Side-chain swaps in an antibody against a bacterial DUF2513 protein

Our target is a bacterial DUF2513 domain-containing protein: MKRDMDLIRAMVIALENSHLNGLPDVDKAEFNYHAQLLIEAGLAEGALAPAQRGIPTAALLWRLTWLGHDFADAIRNDTIWNSAKEKVIKPSASWTFGVLLDFLKLEIRRHIPGLE

Our starting binder is an antibody Fv: VH: EVQLVESGGGLVQPGGSLRLSCAASGFTISDDDMNWVRQAPGKGLEWVGEIKDKFEGGTTHYAESVKGRFTISRDDSKNSLYLQMNSLKTEDTAVYYCARDPDEYSEGTDDELAKAPWGQGTTVTVSS VL: DIVMTQTPLSLSVTPGQPASISCKSSQSLRSFSGNNYLNWVLQKPGQSPQRLIYEATNRDSGVPDRFSGSGSGTDFTLKISRVEAEDVGVYYCMQYKIDWTFGQGTKLEIK

Computed backbone of the complex, before any changes:
Amino acid sequence: MKRDMDLIRAMVIALENSHLNGLPDVDKAEFNYHAQLLIEAGLAEGALAPAQRGIPTAALLWRLTWLGHDFADAIRNDTIWNSAKEKVIKPSASWTFGVLLDFLKLEIRRHIPGLE
Amino acid sequence: EVQLVESGGGLVQPGGSLRLSCAASGFTISDDDMNWVRQAPGKGLEWVGEIKDKFEGGTTHYAESVKGRFTISRDDSKNSLYLQMNSLKTEDTAVYYCARDPDEYSEGTDDELAKAPWGQGTTVTVSS
Amino acid sequence: DIVMTQTPLSLSVTPGQPASISCKSSQSLRSFSGNNYLNWVLQKPGQSPQRLIYEATNRDSGVPDRFSGSGSGTDFTLKISRVEAEDVGVYYCMQYKIDWTFGQGTKLEIK
Repeated sequence: MKRDMDLIRAMVIALENSHLNGLPDVDKAEFNYHAQLLIEAGLAEGALAPAQRGIPTAALLWRLTWLGHDFADAIRNDTIWNSAKEKVIKPSASWTFGVLLDFLKLEIRRHIPGLE
Repeated sequence: EVQLVESGGGLVQPGGSLRLSCAASGFTISDDDMNWVRQAPGKGLEWVGEIKDKFEGGTTHYAESVKGRFTISRDDSKNSLYLQMNSLKTEDTAVYYCARDPDEYSEGTDDELAKAPWGQGTTVTVSS
Repeated sequence: DIVMTQTPLSLSVTPGQPASISCKSSQSLRSFSGNNYLNWVLQKPGQSPQRLIYEATNRDSGVPDRFSGSGSGTDFTLKISRVEAEDVGVYYCMQYKIDWTFGQGTKLEIK
């Protein structure tokens, strides 16, 4: 299944306020796959049922980690998130969540008057 | 320019083995999910399997028709994809293609990615 | 597995007339971001497959504007406004949301 970074963003923001076992209008397979990615990246804690073709058959996320909260704080602004997608994620160059987070923190500082 | 060139096809007896190669140029093969697709003579296209990009650990998944017999691998130093085919059957006779996963950001619409999503194929014939 | 059902399986069309090919998926091909993970692929006689339409509606570079894709979710259509002789071949719809799955193909012939 393809990785959708906008879904990653939506799940991280939703997880701030409650545990998750799905999102409205999101396929179970799509949710479960991305829940696996959040856990693997160290952004969230949860439980996964055994996978079928690399997609967990069930997933429950109960909280963000410290890194997950830092990520949530950084990505909440649409302008900053769109900038991160254009300058870090979209290029085929290698990136890590640490590099992405550093970029997001820098963009927040550049937009201090307009920050959310 | 993005190019994919398949090689290693040939004639093999049932129960034999063969290794197909796919040389990639114009992009780094480990940055993308890569796929194998085959077409039996006079038949439609059939997905064989995938290898995920390096960010997802290069995990592999297969169609049920080939699971346990075929293995996909990648050599990043040669920018190449491989299909190891074991316990070959006559129904594995096909043209085999390697292909990039389509980009979700549509980066391949007007550049090299759009021009070479599929290779030319290599023919495998499994016959007594 | 996502099953792709393509209709018709064969078309015989008088040159200059329109053609329409339907593709239906057993599950929604829409992503969270609203993209449809559906391509249309043409295989001309004796050639490798080539992409015509990506993300259900976008023509690939060099594809004539007589080709158009439409639909979303589970129902998709490829239309050719005026069929030409070079349009002969087999048309496949293909999903790439979960693994890859192809329709059975539609053979287009000139009447």

HC and LC mark the antibody's heavy and light chains, and numbering runs sequentially along each chain, without an antibody scheme. The site includes the target's N-terminal segment, Met1 to Asp4, and helical residues such as Leu7, Glu30, Tyr33 and Leu37. Target loops contribute Asp27, Arg53 to Ile55, and Pro91 to Trp95. Every structure and binding outcome here comes from computation, with no experiment behind it. We compare each design with the parent sequence, meaning the best so far.

1. What happens to affinity when LC Y37Q is introduced? Predicted affinity holds steady. The CDR-L1 tyrosine rests against target Lys2, whereas glutamine only grazes it, and the salt bridge from HC Asp101 to that lysine also disappears. These contacts seem to be dispensable in this setting, and the parent sequence stays.

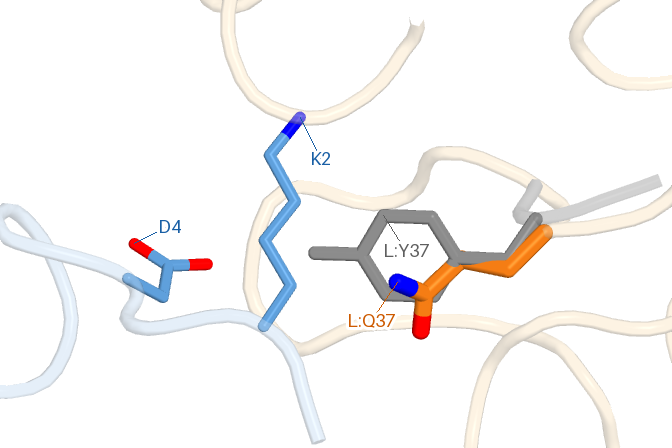
LC Y37Q is shown with the old side chain in gray, the new one in orange, and target Lys2 and Asp4 in blue. Only one of the repeated predictions is pictured each time, with dashes for its possible hydrogen bonds; the discussion ignores those that don't recur across predictions.

2. Does the HC E104D design show enhanced affinity over the parent sequence? No, its computed affinity is comparable. Either acid at this CDR-H3 position makes only glancing contact with target Lys2, so shortening it probably disturbs little. HC Asp31 gains a contact with target Ala93 to no clear effect, and the swap is left behind.

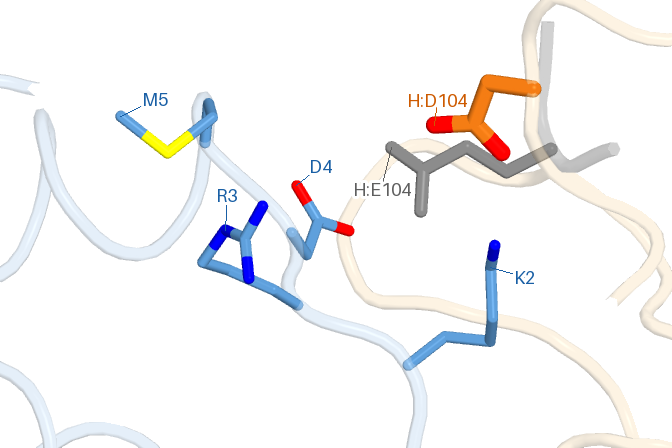
HC E104D is shown with target Lys2, Arg3, Asp4 and Met5.

3. Can HC K54Y be regarded as beneficial for engaging the target? No, it is predicted to be inconsequential. The CDR-H2 lysine hydrogen-bonds to target Ser94, while tyrosine merely brushes Ser94 and Thr96. New contacts elsewhere may compensate: HC Asp31 bonds to target Ser94, and HC Asp103 and the backbone of LC Lys97 engage target Lys2. The lysine stays.

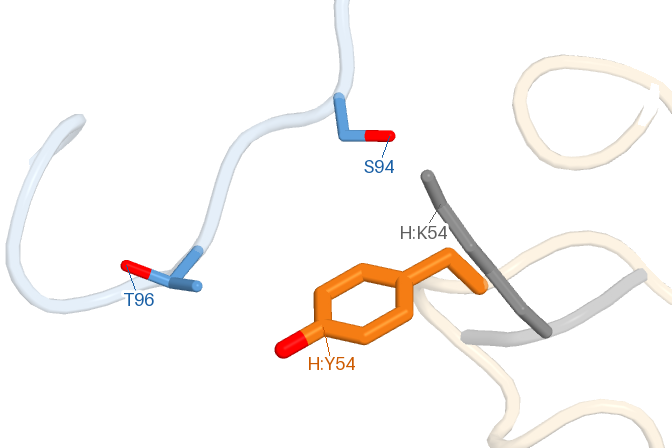
HC K54Y appears beside target Ser94 and Thr96.

4. Does HC S106R render the antibody less effective at binding? No, it is modelled as more effective. Serine at this CDR-H3 position has no lasting contact with the target. Arginine lies against target Ala93 and hydrogen-bonds to its backbone, so its longer reach plausibly helps. HC Asp31 also meets that alanine, and HC Tyr105 engages target Met5. This design becomes the parent sequence.

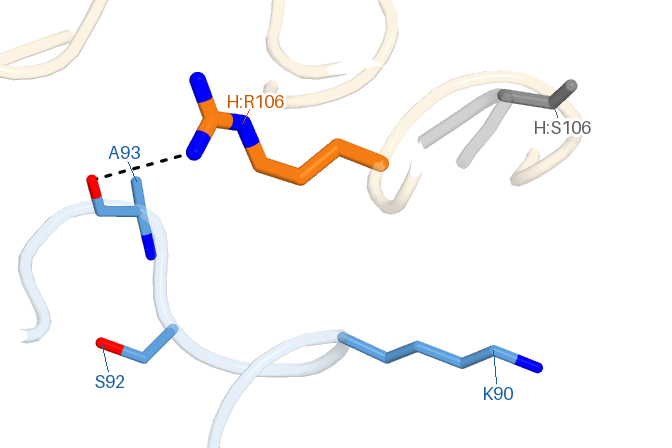
HC S106R is shown with target Lys90, Ser92 and Ala93, with the old binder laid onto the new pose.

5. What does HC F55L do to affinity? It raises the predicted affinity. Phenylalanine and leucine at this CDR-H2 position both nestle against target Arg3, Trp95 and Phe97, so their partners alone do not explain the gain. The smaller, branched side chain may simply fit better. HC Tyr105 also picks up contacts with target Asp4 and Lys85, though these need not be the cause. The swap is carried forward.

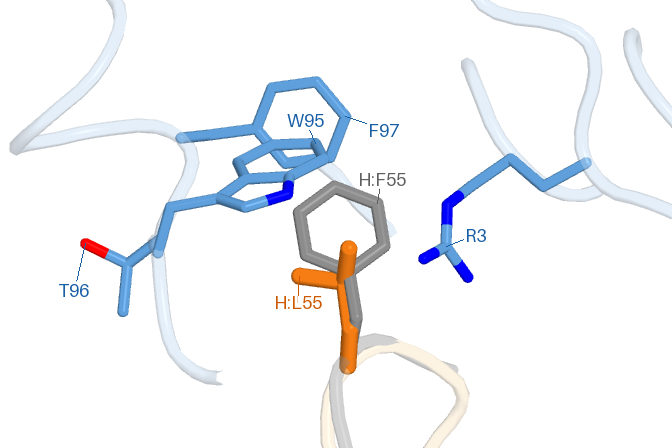
HC F55L appears among target Arg3, Trp95, Thr96 and Phe97.

6. What's the binding verdict on HC D53K? Unfavorable: weaker binding is expected. The CDR-H2 aspartate forms a salt bridge with target Arg3, and lysine puts a positive charge beside that same arginine. The bridge from HC Asp103 to target Arg3 is lost too, as is the contact of HC Lys54 with target Ser94. Trading attraction for repulsion is the likely cost, and we keep the aspartate.

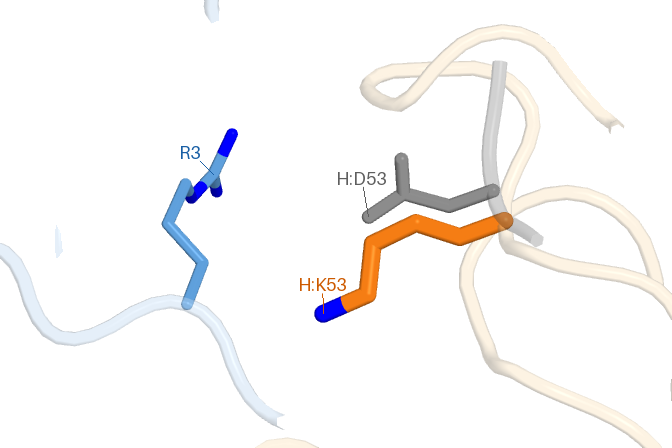
HC D53K is shown next to target Arg3.

7. What happens to affinity when HC E56L is introduced? Computed affinity falls sharply. This CDR-H2 glutamate makes a salt bridge with target Arg3, hydrogen-bonds to target Tyr33 and leans on target Leu37. Leucine preserves only the nonpolar contact, which suggests that the carboxylate does much of the work. HC Asp31, Lys54 and Leu55 also lose contacts along target Ala93 to Trp95. The parent sequence stands.

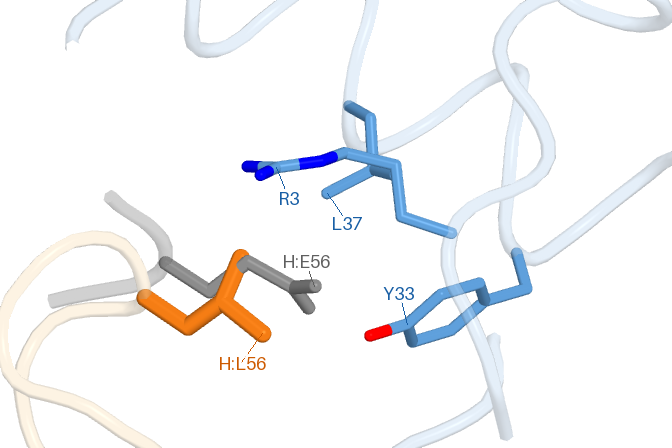
HC E56L is drawn with target Arg3, Tyr33 and Leu37.

8. Does the HC E107R design bind more tightly than the parent sequence? No, the two are comparable in the prediction. The CDR-H3 glutamate only skims target Lys2, and arginine finds no stable partner. A charge reversal is probably tolerated because the position is so little engaged. Elsewhere, the HC Asp101 backbone bonds to target Lys2, while HC Lys54 leaves target Ser94. The swap is not kept.

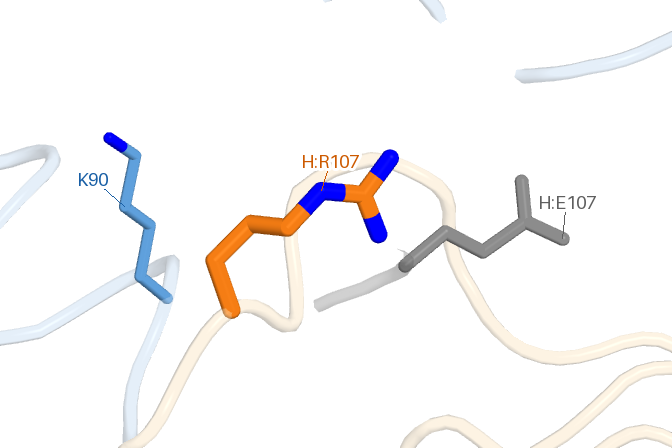
HC E107R is shown with target Lys90, with the old binder overlaid on the new pose.

9. Can HC D101E be counted as beneficial? No, it is inconsequential for modelled binding. The CDR-H3 aspartate forms a salt bridge with target Lys2; glutamate instead rests against that lysine and hydrogen-bonds to it through its own backbone. HC Arg106 also gains a bond to the backbone of target Lys90. The exchange appears roughly even, and the aspartate remains.

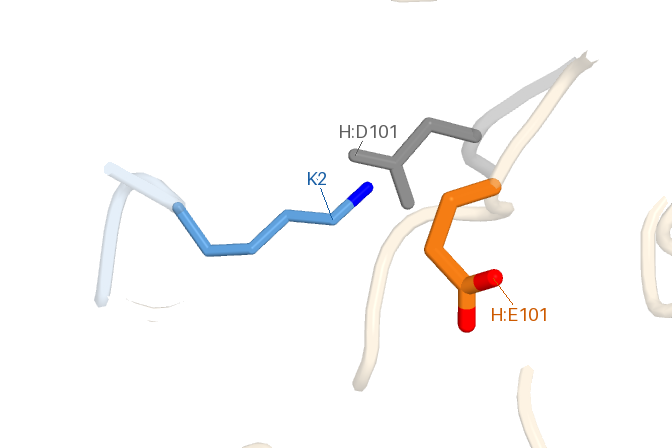
HC D101E appears beside target Lys2.

10. Does HC Y105E make the antibody a less effective binder? No, it is predicted to be about equally effective. The CDR-H3 tyrosine hydrogen-bonds along target Asp4, Met5 and Asp6 and also touches target Lys85 and Ile89. Glutamate gives all this up for a contact with target Lys90. The contacts do not explain such tolerance, and they warn us that a well-connected residue can be replaceable. The parent sequence is unchanged.

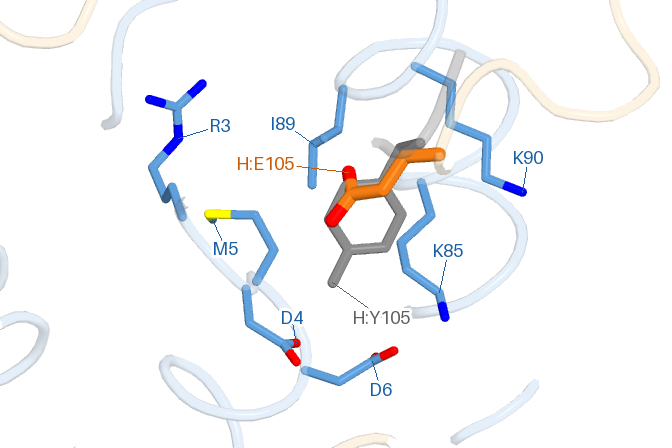
HC Y105E is drawn with target Arg3 to Asp6, Lys85, Ile89 and Lys90.

11. What does LC R30N do to affinity? Nothing meaningful; computed affinity holds steady. Arginine and asparagine at this CDR-L1 position both sit at the very edge of contact with target Glu30. The arginine forms no salt bridge there, so presumably there is little to lose with its charge. The swap is set aside.

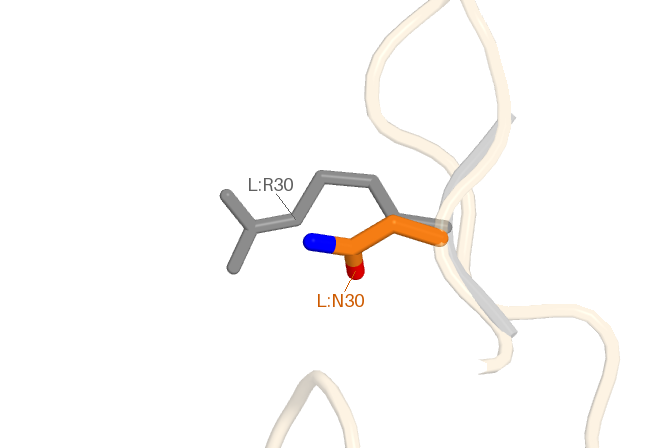
LC R30N is shown with no target residue near enough to be drawn.

12. What's the verdict on LC K97R? Indifferent: no real change in predicted binding. The CDR-L3 lysine pairs with target Asp27, and arginine keeps that salt bridge while reaching target Glu30 as well. Added ion pairs can bring little because charged groups must shed water to form them, which may be the case here. We keep the lysine.

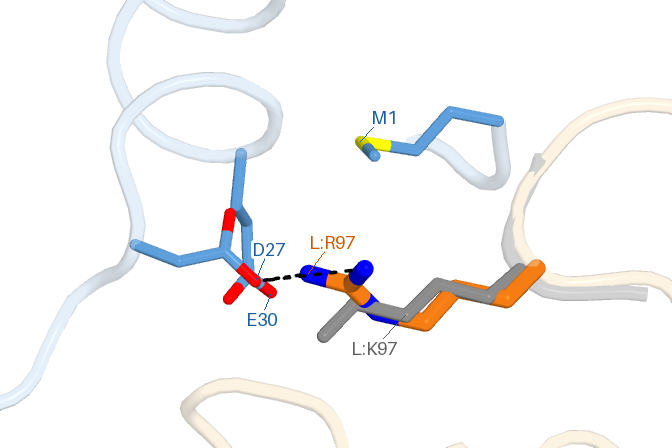
HC and LC aside, this close-up shows LC K97R with target Met1, Asp27 and Glu30.

13. What happens to affinity with HC D31E? It is expected to stay about level. Both acids at this CDR-H1 position lie against target Ala93 and Ser94. With the same charge and the same partners, the extra methylene seems to offer nothing, and the parent sequence carries on.

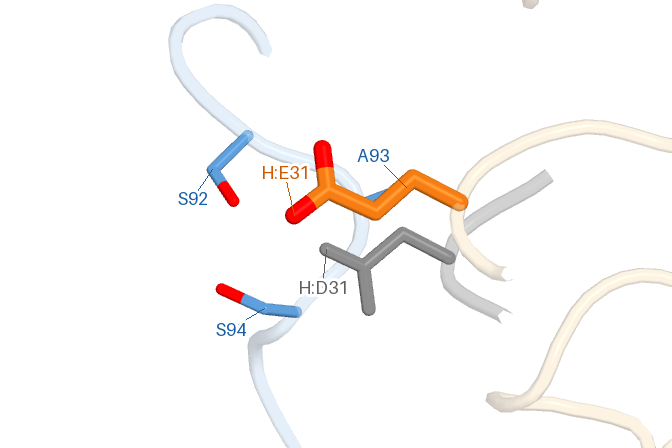
HC D31E appears alongside target Ser92, Ala93 and Ser94.

14. Does the HC D33Y design show enhanced affinity over the parent sequence? Yes, predicted affinity is enhanced. The CDR-H1 aspartate has no persistent target contact. Tyrosine lies against target Lys2 and hydrogen-bonds to the backbone and side chain of target Arg3, as well as to the target's own Tyr33. Its ring probably fills unused space while bringing a hydroxyl within reach of these partners. Nearby contacts shift too: HC Asp31 bonds to the backbone of target Ala93, and HC Lys52 settles against target Tyr33. This design becomes the parent sequence.

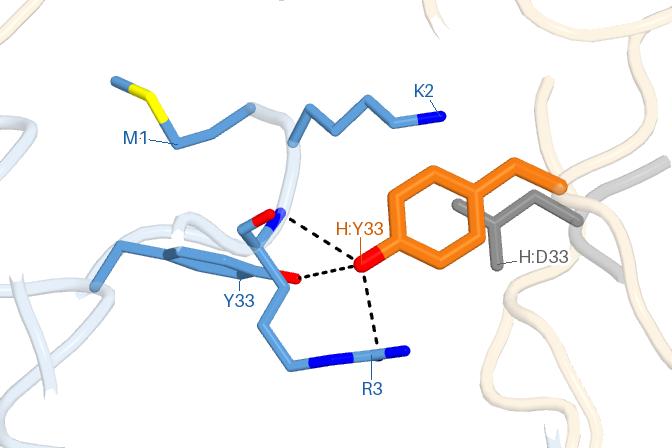
HC D33Y is shown with target Met1, Lys2, Arg3 and Tyr33.

15. Can HC L55F be regarded as beneficial in this background? No, it is detrimental to modelled binding. Leucine now touches target Arg3 and Trp95, and its backbone hydrogen-bonds to that of target Ala93. Phenylalanine retains only the tryptophan contact, while HC Asp31 and Asp53 lose their hold on the alanine. The bulkier ring may keep the loops from seating closely, consistent with design 5. Leucine stays.

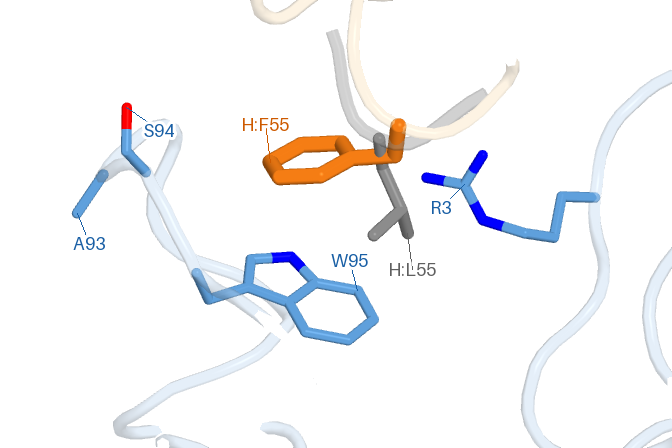
HC L55F is drawn with target Arg3, Ala93, Ser94 and Trp95.

The best of the series is design 14, which carries HC D33Y+F55L+S106R and is predicted to bind far better than the start: VH: EVQLVESGGGLVQPGGSLRLSCAASGFTISDDYMNWVRQAPGKGLEWVGEIKDKLEGGTTHYAESVKGRFTISRDDSKNSLYLQMNSLKTEDTAVYYCARDPDEYREGTDDELAKAPWGQGTTVTVSS VL: DIVMTQTPLSLSVTPGQPASISCKSSQSLRSFSGNNYLNWVLQKPGQSPQRLIYEATNRDSGVPDRFSGSGSGTDFTLKISRVEAEDVGVYYCMQYKIDWTFGQGTKLEIK

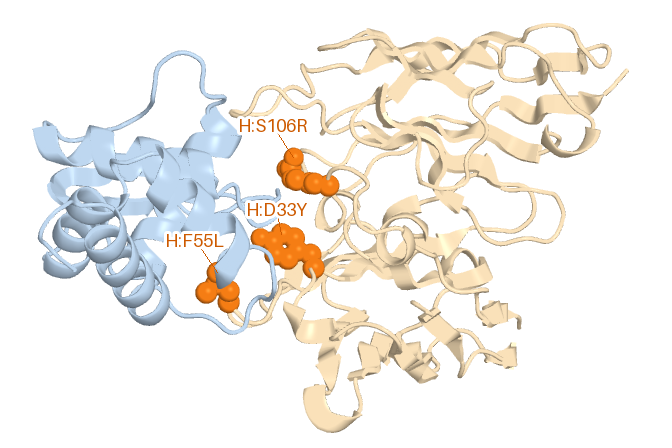
The whole final complex shows the target in pale blue and the antibody in pale orange, with the side chains of HC D33Y+F55L+S106R as orange spheres.

So what does this target want from a binder? The predictions favor acids at HC 53 and HC 56 to pair with target Arg3, with the glutamate at HC 56 also bonding to target Tyr33. They favor tyrosine at HC 33, reaching those same residues, and leucine over phenylalanine at HC 55, against target Trp95. Arginine is preferred to serine at HC 106, although it is not among the steady contacts of the final complex.

Around this core, LC Phe32 and Ile98 cover largely nonpolar patches, LC Asp1 and Asp99 pair with target Arg53, and HC Lys52 bonds to target Met1 and Tyr33. No swap tests these positions, so their importance is inferred from structure alone. Either lysine or arginine serves at LC 97, and lengthening or shortening the acids at HC 31, 101 and 104 makes little predicted difference. The choices to avoid, by these predictions, are a positive charge at HC 53, phenylalanine at HC 55 and, above all, a nonpolar replacement such as leucine for HC Glu56.